Designing a minibinder against a Caulobacter copper-binding protein

The binder covers a patch of loops and helix, rich in aromatic and methionine side chains, on a copper-binding protein from an unclassified Caulobacter. All structures and binding effects here are predicted by computation, not measured.

Target: MRAPLPFAALAAFLALSPPAVSAQAQGGEWSSAQTIEIQLSNYKFEPNTITMRRGQPYRLHLVSTGDHSFSSPKFFAAAQIAPQDAAMVTGGKIEVDKGAPRDVLLIPQQVGTYEFHCTHFMHAPMGMSGHITVQ

Starting binder: GEEEDLEDLDLTPEDRRMYRRVMRRHFDEYVERFREQGLSPEAAAERVRRAFREWFRIAYENGELDELDDL

The predicted pose of the binder on its target:
Amino acid sequence: MRAPLPFAALAAFLALSPPAVSAQAQGGEWSSAQTIEIQLSNYKFEPNTITMRRGQPYRLHLVSTGDHSFSSPKFFAAAQIAPQDAAMVTGGKIEVDKGAPRDVLLIPQQVGTYEFHCTHFMHAPMGMSGHITVQ
Amino acid sequence: GEEEDLEDLDLTPEDRRMYRRVMRRHFDEYVERFREQGLSPEAAAERVRRAFREWFRIAYENGELDELDDL
Repeated sequence: MRAPLPFAALAAFLALSPPAVSAQAQGGEWSSAQTIEIQLSNYKFEPNTITMRRGQPYRLHLVSTGDHSFSSPKFFAAAQIAPQDAAMVTGGKIEVDKGAPRDVLLIPQQVGTYEFHCTHFMHAPMGMSGHITVQ
Repeated sequence: GEEEDLEDLDLTPEDRRMYRRVMRRHFDEYVERFREQGLSPEAAAERVRRAFREWFRIAYENGELDELDDL
């Protein structure tokens, strides 16, 4: 029995590489989420053009220098929102107060282009709007 | 009137009263903002009317009118 080492070593290496088990370590904390930071200020979102991939997890990180909102009812209706964050999205909108950043974990479910805007008086027509493209 | 640009919306009389009230309350402030950008008084006034109609349409189409009662 002088030939088991090269074959057994290769087989054992493949058998000892259960990275599939490690790849299954994803939990309810959405650990693979990509962060998208959006800065809110008087009359703008930065960035105001956002691209996402359908089926990929994202963390929307919203930071504001004033009292603003992020409203996109059609986008949020077309996304899976993490249960722990669902209460933050009321009426398809997230309120973002000065100095109170918001995080929402979500997975876009439908390809499309979705408008978002601030709901505060006059902010949208003054330029506080943008688009999310889900591809 | 300013309501002609919104006639394709199914506005209640209460919505129309709110539109006029909010416009009247804030008109001069936003005219001054556009004048500070270099617009004539007449151009600034038209820009405010257009922006206000756009804002109101966005709020209506997204079911956001109830949030306007405090304006």

The patch includes the target's loop residues Tyr43, His120, Phe121 and Met122 and its helical Pro125 and Met126, with His117 nearby. Other residues named are the binder's unless stated otherwise. Each trial alters the reference, meaning the best design so far, initially the 71-residue starting binder.

Trial 1. Problem: In helix 2, Val22 and Tyr30 touch Phe121, and Tyr30 also meets Met122; Ile58 in helix 3 touches His117. Should tyrosine in place of Val22, arginine in place of Tyr30 and lysine in place of Ile58 be expected to change binding? Solution: Yes, for the worse, so the reference stays. No reliable pose emerges; the new charges may suit these largely nonpolar contacts poorly.

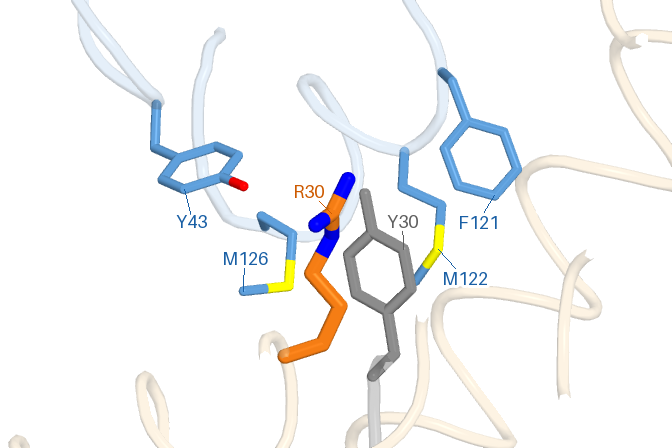
Arginine in place of Tyr30 near target Phe121 and Met122, with the old side chain gray, the new one orange and target residues blue. Here and below, any dashes link polar atoms that lie close in one sampled model; the text follows the consensus of the predictions, so the two can differ.

Trial 2. Problem: Glu29 in helix 2 has no lasting contact. In helix 3, Ala51 touches Pro125, and Trp55 lies against Phe121, Met122 and Pro125. Would glutamine in place of Glu29, valine in place of Ala51 and glutamate in place of Trp55 raise or lower predicted binding? Solution: Raise it greatly, making this the reference. Gln29 hydrogen-bonds to Tyr43, Val51 adds Met122, and Glu55 keeps tryptophan's partners while hydrogen-bonding to the Met122 backbone. The binder shifts: Val22, His26 and Tyr30 leave Phe121, and Arg33 bonds to the Tyr43 and Met126 backbones. A slimmer, polar residue 55 may allow better seating, though no replacement is isolated.

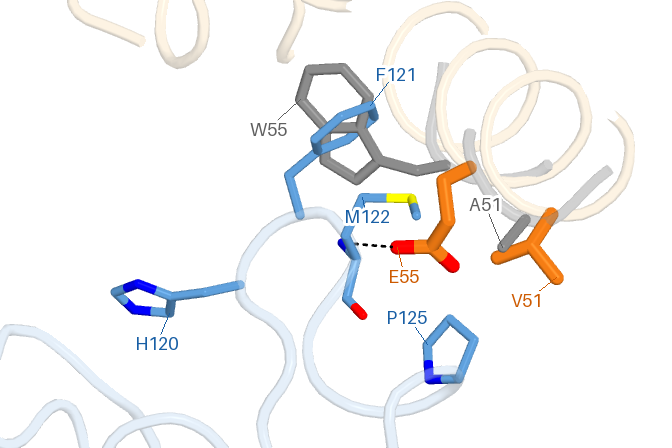
Glutamate in place of Trp55 and valine in place of Ala51 by target Phe121, Met122 and Pro125, with the old binder laid onto the new pose.

Trial 3. Problem: Phe34 in helix 2 rests on Pro125 and Met126, and Glu55 bonds to the Met122 backbone. Do tyrosine in place of Phe34 and leucine in place of Glu55 leave predicted binding unchanged? Solution: No, it falls sharply, and both are dropped. There is no dependable pose, but leucine's inability to make glutamate's hydrogen bond is a plausible cause.

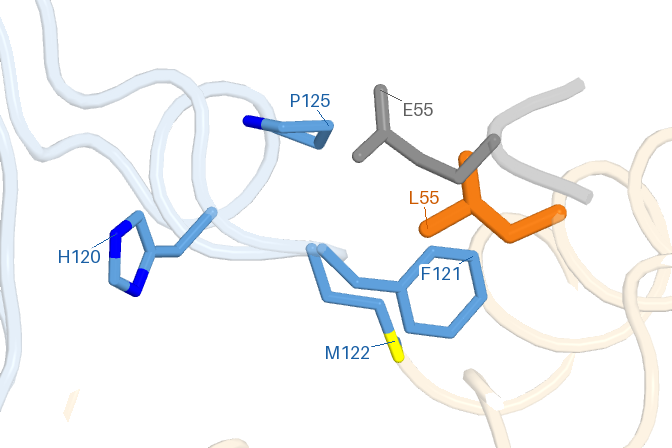
Leucine in place of Glu55 beside target Phe121, Met122 and Pro125.

Trial 4. Problem: Arg33 in helix 2 bonds to the Tyr43 and Met126 backbones, and Glu55 to that of Met122. Is the target predicted to be held more firmly with lysine in place of Arg33 and leucine in place of Glu55? Solution: No, far less firmly; neither is kept. The pose is again uncertain, and leucine's presence in both setbacks casts suspicion on it.

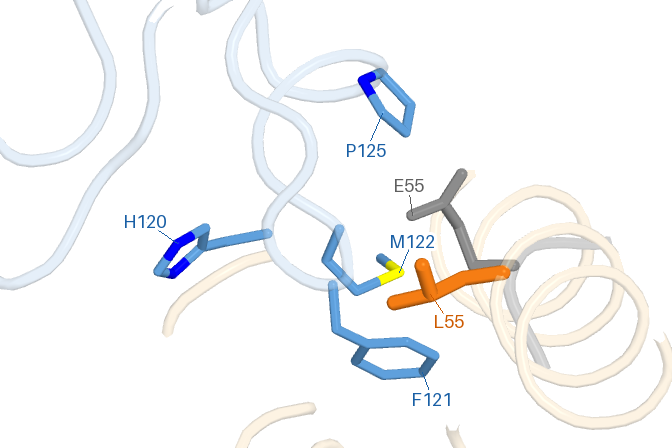
Leucine in place of Glu55 near target Phe121 and Met122, with the variant laid onto the earlier pose.

Trial 5. Problem: Gln29 bonds to Tyr43, and Tyr30 lies against Met122 and Met126. Do isoleucine in place of Gln29 and valine in place of Tyr30 make the modelled association less stable? Solution: Yes, much less, and the reference stands. Ile29 only grazes Tyr43, Val30 still meets both methionines, and Phe34 loses Met126. The missing hydrogen bond and smaller covering side chain may both cost.

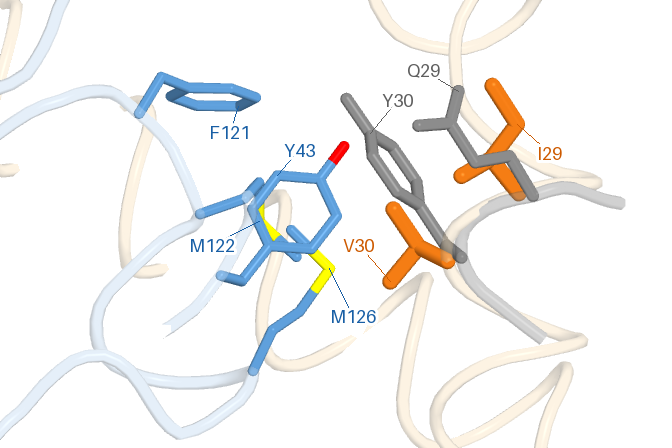
Valine in place of Tyr30 and isoleucine in place of Gln29 near target Tyr43, Met122 and Met126.

Trial 6. Problem: Gln29 bonds to Tyr43, while Val51 and Glu55 both touch Met122 and Pro125. Should phenylalanine in place of both Gln29 and Val51, with tyrosine in place of Glu55, be expected to leave binding intact? Solution: No, it becomes far worse, and all are discarded. Phe51 keeps valine's partners, but Phe29 hardly reaches Tyr43 and Tyr55 retains only Phe121. Arg33 loses its backbone bonds as His26 and Tyr30 return to Phe121, suggesting that bulk undoes the earlier shift.

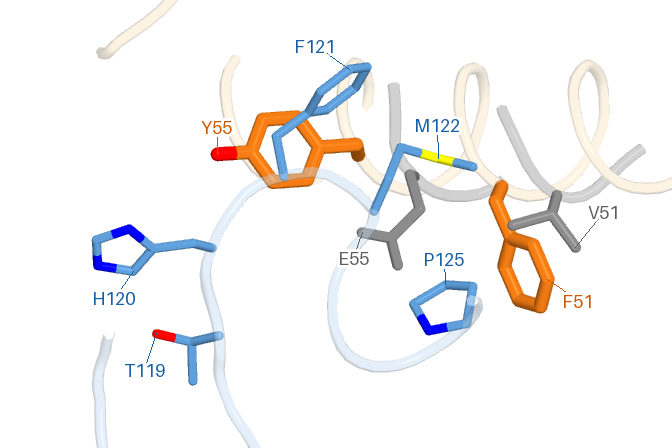
Tyrosine in place of Glu55 and phenylalanine in place of Val51 by target Phe121, Met122 and Pro125.

Trial 7. Problem: Phe52 in helix 3 touches Phe121 and Met122, and Leu68 in helix 4 touches Phe121. Would tryptophan in place of Phe52 and glutamate in place of Leu68 raise or lower predicted binding? Solution: Lower it greatly, so neither stays. Trp52 keeps both partners, but Glu68 leaves the target, and Asp70 approaches the target's like-charged Asp67. Lost nonpolar cover on Phe121 is one likely cost.

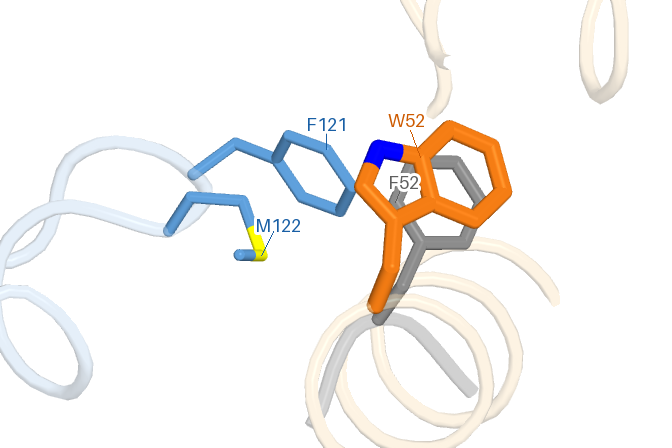
Tryptophan in place of Phe52 against target Phe121 and Met122.

Trial 8. Problem: Arg33 spans Tyr43 and Met126, Phe34 covers Pro125 and Met126, and Phe52 meets Phe121 and Met122. Do tryptophan in place of Arg33, methionine in place of Phe34 and proline in place of Phe52 leave computed binding unchanged? Solution: No, it drops steeply; the reference holds. Trp33 keeps only Met126, Met34 disengages, and Pro52 loses Phe121. Proline may also distort helix 3.

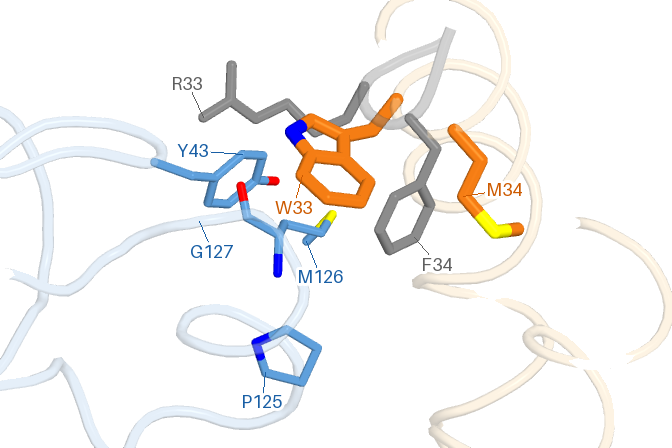
Tryptophan in place of Arg33 and methionine in place of Phe34 near target Tyr43, Pro125 and Met126.

Trial 9. Problem: Phe34 rests on Pro125 and Met126, while Glu36, also in helix 2, has no stable partner on the target. Is a firmer hold predicted with tyrosine in place of Phe34 and alanine in place of Glu36? Solution: Yes, and this becomes the reference. Tyr34 stays on Met126 and hydrogen-bonds to the Pro125 backbone, though Arg33 and Gln37 lose their bonds to the Tyr43 and Met126 backbones, respectively. The new hydroxyl probably helps, but Ala36, without touching the target, could steady the helix. Leucine now looks still likelier to explain trial 3.

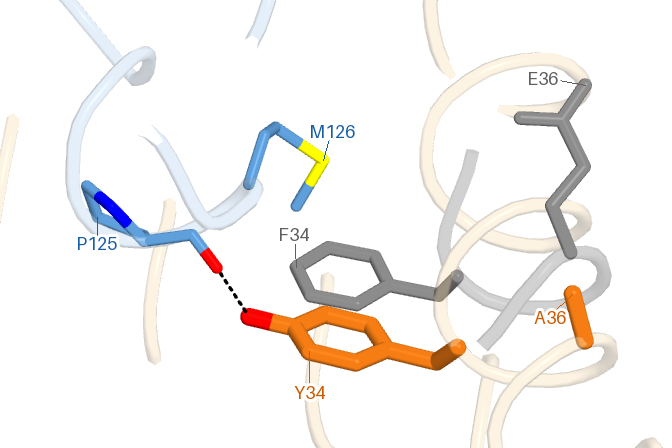
Tyrosine in place of Phe34 and alanine in place of Glu36, with target Pro125 and Met126.

Trial 10. Problem: Glu55 bonds to the Met122 backbone, and Leu71, in the terminal loop, touches Phe121. Do tyrosine in place of Glu55 and valine in place of Leu71 destabilize the predicted association? Solution: Yes, severely, and both are set aside. No trustworthy pose results; as in trial 6, a ring may fit poorly where glutamate sits.

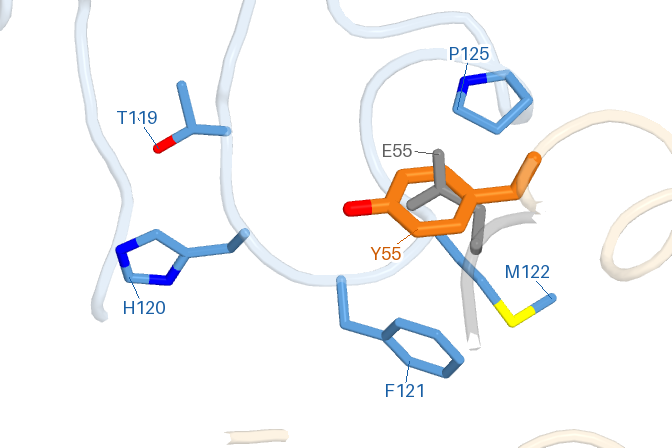
Tyrosine in place of Glu55 near target Phe121, Met122 and Pro125.

Trial 11. Problem: Tyr34 bonds to Pro125, Val51 touches Met122 and Pro125, and Leu68 meets Phe121. Should aspartate in place of Tyr34, phenylalanine in place of Val51 and isoleucine in place of Leu68 be expected to change binding? Solution: Yes, much for the worse; none is retained. With the pose unresolved, a lost ring at 34 and crowding at 51 are only guesses.

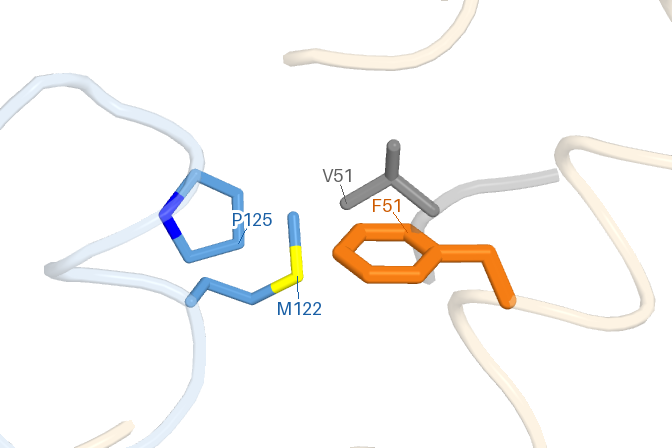
Phenylalanine in place of Val51 beside target Met122 and Pro125.

Trial 12. Problem: Val22 grazes Phe121, while Arg33 touches Tyr43 and Met126 and bonds to the latter's backbone. Would isoleucine in place of Val22 and glutamate in place of Arg33 raise or lower predicted binding? Solution: Neither; it is about the same, and the reference remains. Ile22 stays marginal. Glu33 touches both residues without the bond, while Gln37 regains its own to Met126. Packing seems to matter more than charge here.

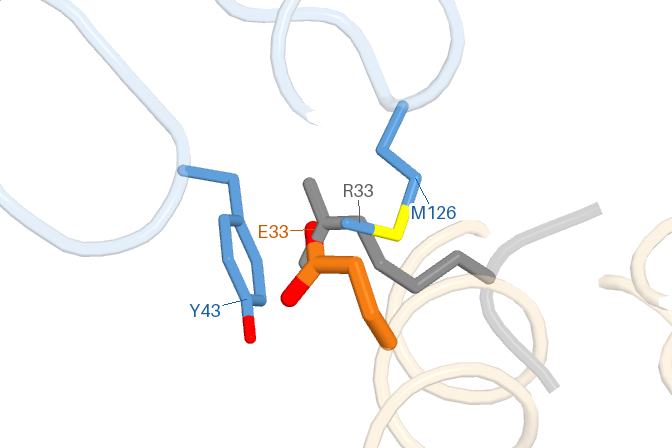
Glutamate in place of Arg33 by target Tyr43 and Met126.

Trial 13. Problem: Glu55 bonds to Met122 and, like Leu68 and Leu71, touches Phe121. Do lysine in place of Glu55, phenylalanine in place of Leu68 and valine in place of Leu71 leave predicted binding unchanged? Solution: No, it falls heavily, and all are dropped. No convincing pose appears. Lysine cannot accept a hydrogen bond as glutamate does, which may contribute.

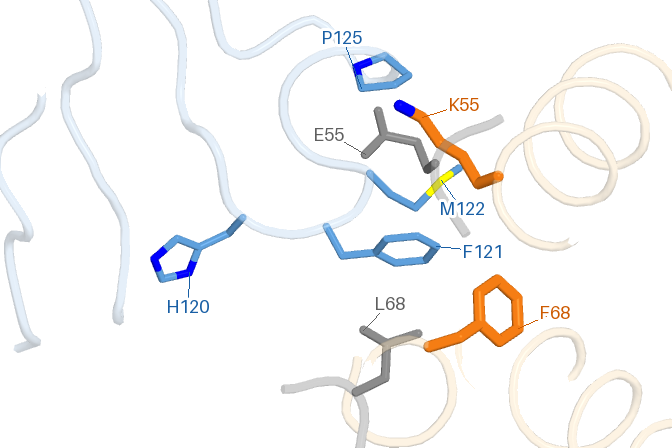
Lysine in place of Glu55 and phenylalanine in place of Leu68 near target Phe121 and Met122.

Trial 14. Problem: Tyr34 and Glu55 bond to the Pro125 and Met122 backbones, respectively. Is the target predicted to be bound more firmly with arginine in place of Tyr34 and aspartate in place of Glu55? Solution: No, far less firmly, leaving the reference as it is. Both bonds survive and others appear, though the shorter Asp55 misses Pro125. The contacts hardly explain so large a loss; glutamate's reach or tyrosine's ring may matter.

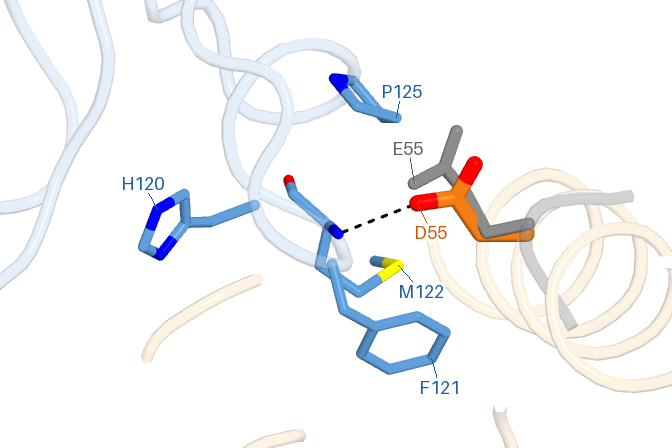
Aspartate in place of Glu55 beside target Phe121, Met122 and Pro125.

Trial 15. Problem: Gln29 lies against Tyr43 and bonds to it, and Leu71 touches Phe121. Do glutamate in place of Gln29 and valine in place of Leu71 make the computed association less stable? Solution: No, stability is about the same, and the reference is kept. Glu29 preserves both interactions, while Val71 only brushes Phe121. This points toward helix 3 for the gain in trial 2, and away from Val71 for the losses in trials 10 and 13.

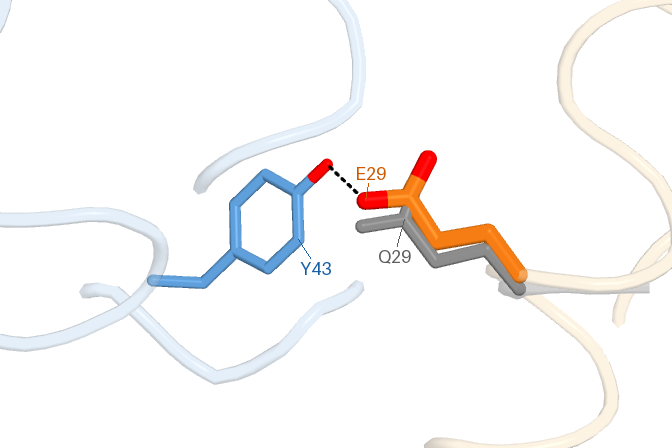
Glutamate in place of Gln29 next to target Tyr43.

Trial 16. Problem: Tyr30 covers Met122 and Met126, and Phe56 in helix 3 skims Phe121. Should valine in place of Tyr30 and histidine in place of Phe56 be expected to leave binding intact? Solution: No, it worsens greatly; neither is adopted. The pose is unreliable, but this repeat loss with Val30 suggests that the methionines favor a broad ring.

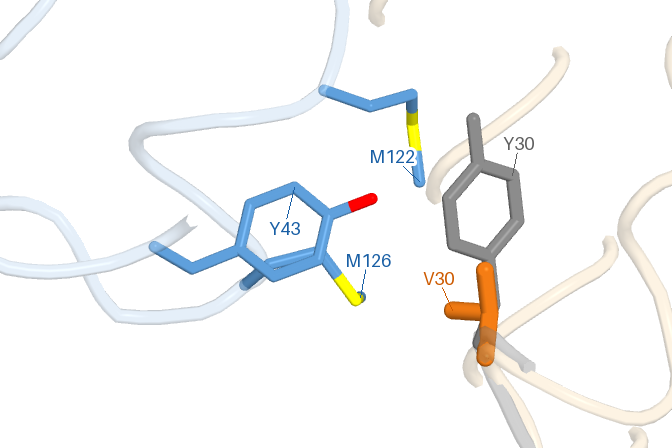
Valine in place of Tyr30 near target Met122 and Met126, with the variant laid onto the earlier pose.

Trial 17. Problem: Gln29 bonds to Tyr43, Val51 touches Met122 and Pro125, and Phe52 touches Phe121 and Met122. Would methionine in place of both Gln29 and Phe52, with isoleucine in place of Val51, raise or lower predicted binding? Solution: Lower it, so the reference stays. All keep their partners, and Glu64 gains a salt bridge to target Lys93, but Met29 makes no hydrogen bond. That, or the missing ring at 52, may explain the decline.

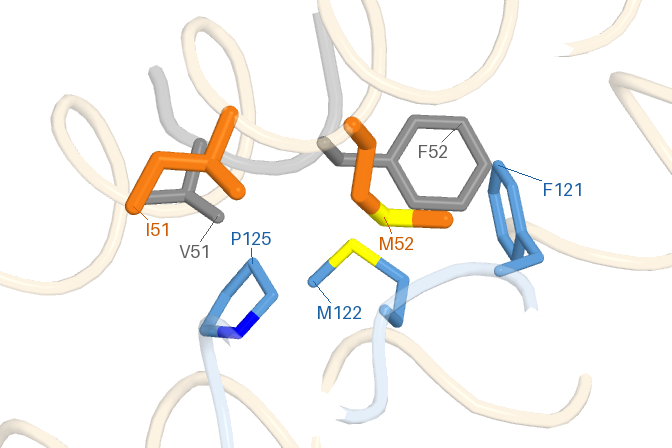
Isoleucine in place of Val51 and methionine in place of Phe52 by target Phe121, Met122 and Pro125.

Trial 18. Problem: Tyr34 bonds to Pro125 and touches Met126; Phe52 meets Phe121 and Met122. Do phenylalanine in place of Tyr34 and leucine in place of Phe52 leave modelled binding unchanged? Solution: No, it goes down, and both are dropped. Leu52 keeps its partners, and Phe34 keeps Met126 but loses the bond. This supports a role for the hydroxyl, although leucine may share the cost.

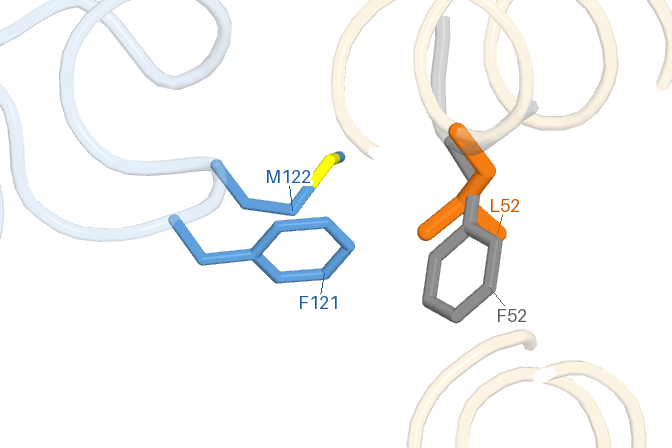
Leucine in place of Phe52 against target Phe121 and Met122.

Trial 19. Problem: Arg33 and Tyr34 bond to the Met126 and Pro125 backbones, respectively, and Phe56 skims Phe121. Is a firmer hold predicted with lysine in place of Arg33, asparagine in place of Tyr34 and leucine in place of Phe56? Solution: No, a weaker one; none is carried forward. Both bonds vanish and Asn34 scarcely reaches Met126, although Leu56 settles against Phe121 and Arg47 bonds to the Pro125 backbone. Since position 33 tolerated glutamate, losing tyrosine seems the likelier cause.

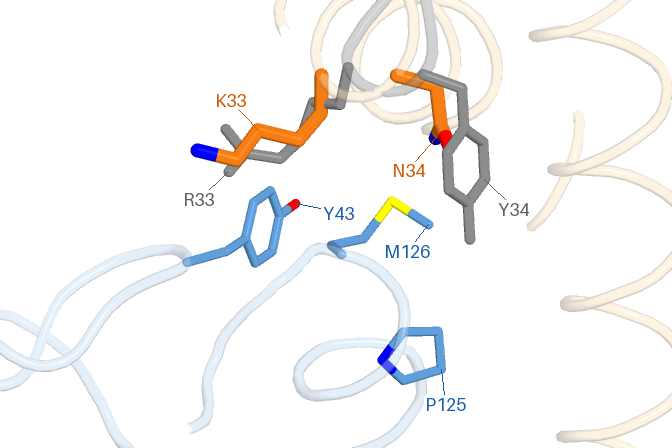
Lysine in place of Arg33 and asparagine in place of Tyr34 near target Tyr43, Pro125 and Met126.

The best design is that of trial 9, carrying Gln29, Tyr34, Ala36, Val51 and Glu55. It is predicted to bind far better than the start, with a confidently modelled interface.

Final binder: GEEEDLEDLDLTPEDRRMYRRVMRRHFDQYVERYRAQGLSPEAAAERVRRVFREEFRIAYENGELDELDDL

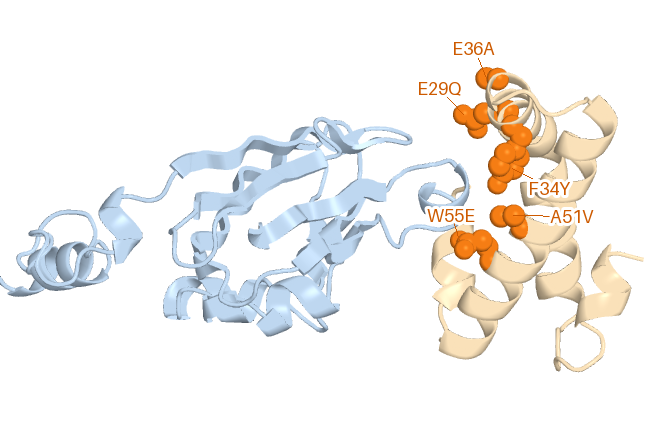
The final complex, with the target pale blue, the binder pale orange and side chains that differ from the start as orange spheres.

Against this target, the predictions favor nonpolar cover for Phe121, Met122, Pro125 and Met126, combined with hydrogen bonds to the exposed backbone. They prefer glutamate at binder position 55, reaching Met122, and tyrosine at 34, reaching Pro125. Tyr30 over the methionines, a compact Val51, and Phe52 and Leu68 against Phe121 supply the packing. Position 29 does best with glutamine or glutamate bonding to Tyr43, while 22, 33 and 71 allow some latitude.

Although replacements always came in groups, the predictions argue against leucine, lysine, aspartate or large rings at 55, nonpolar residues at 29, valine at 30, giving up the ring at 34, phenylalanine at 51, proline at 52 and a charge at 68.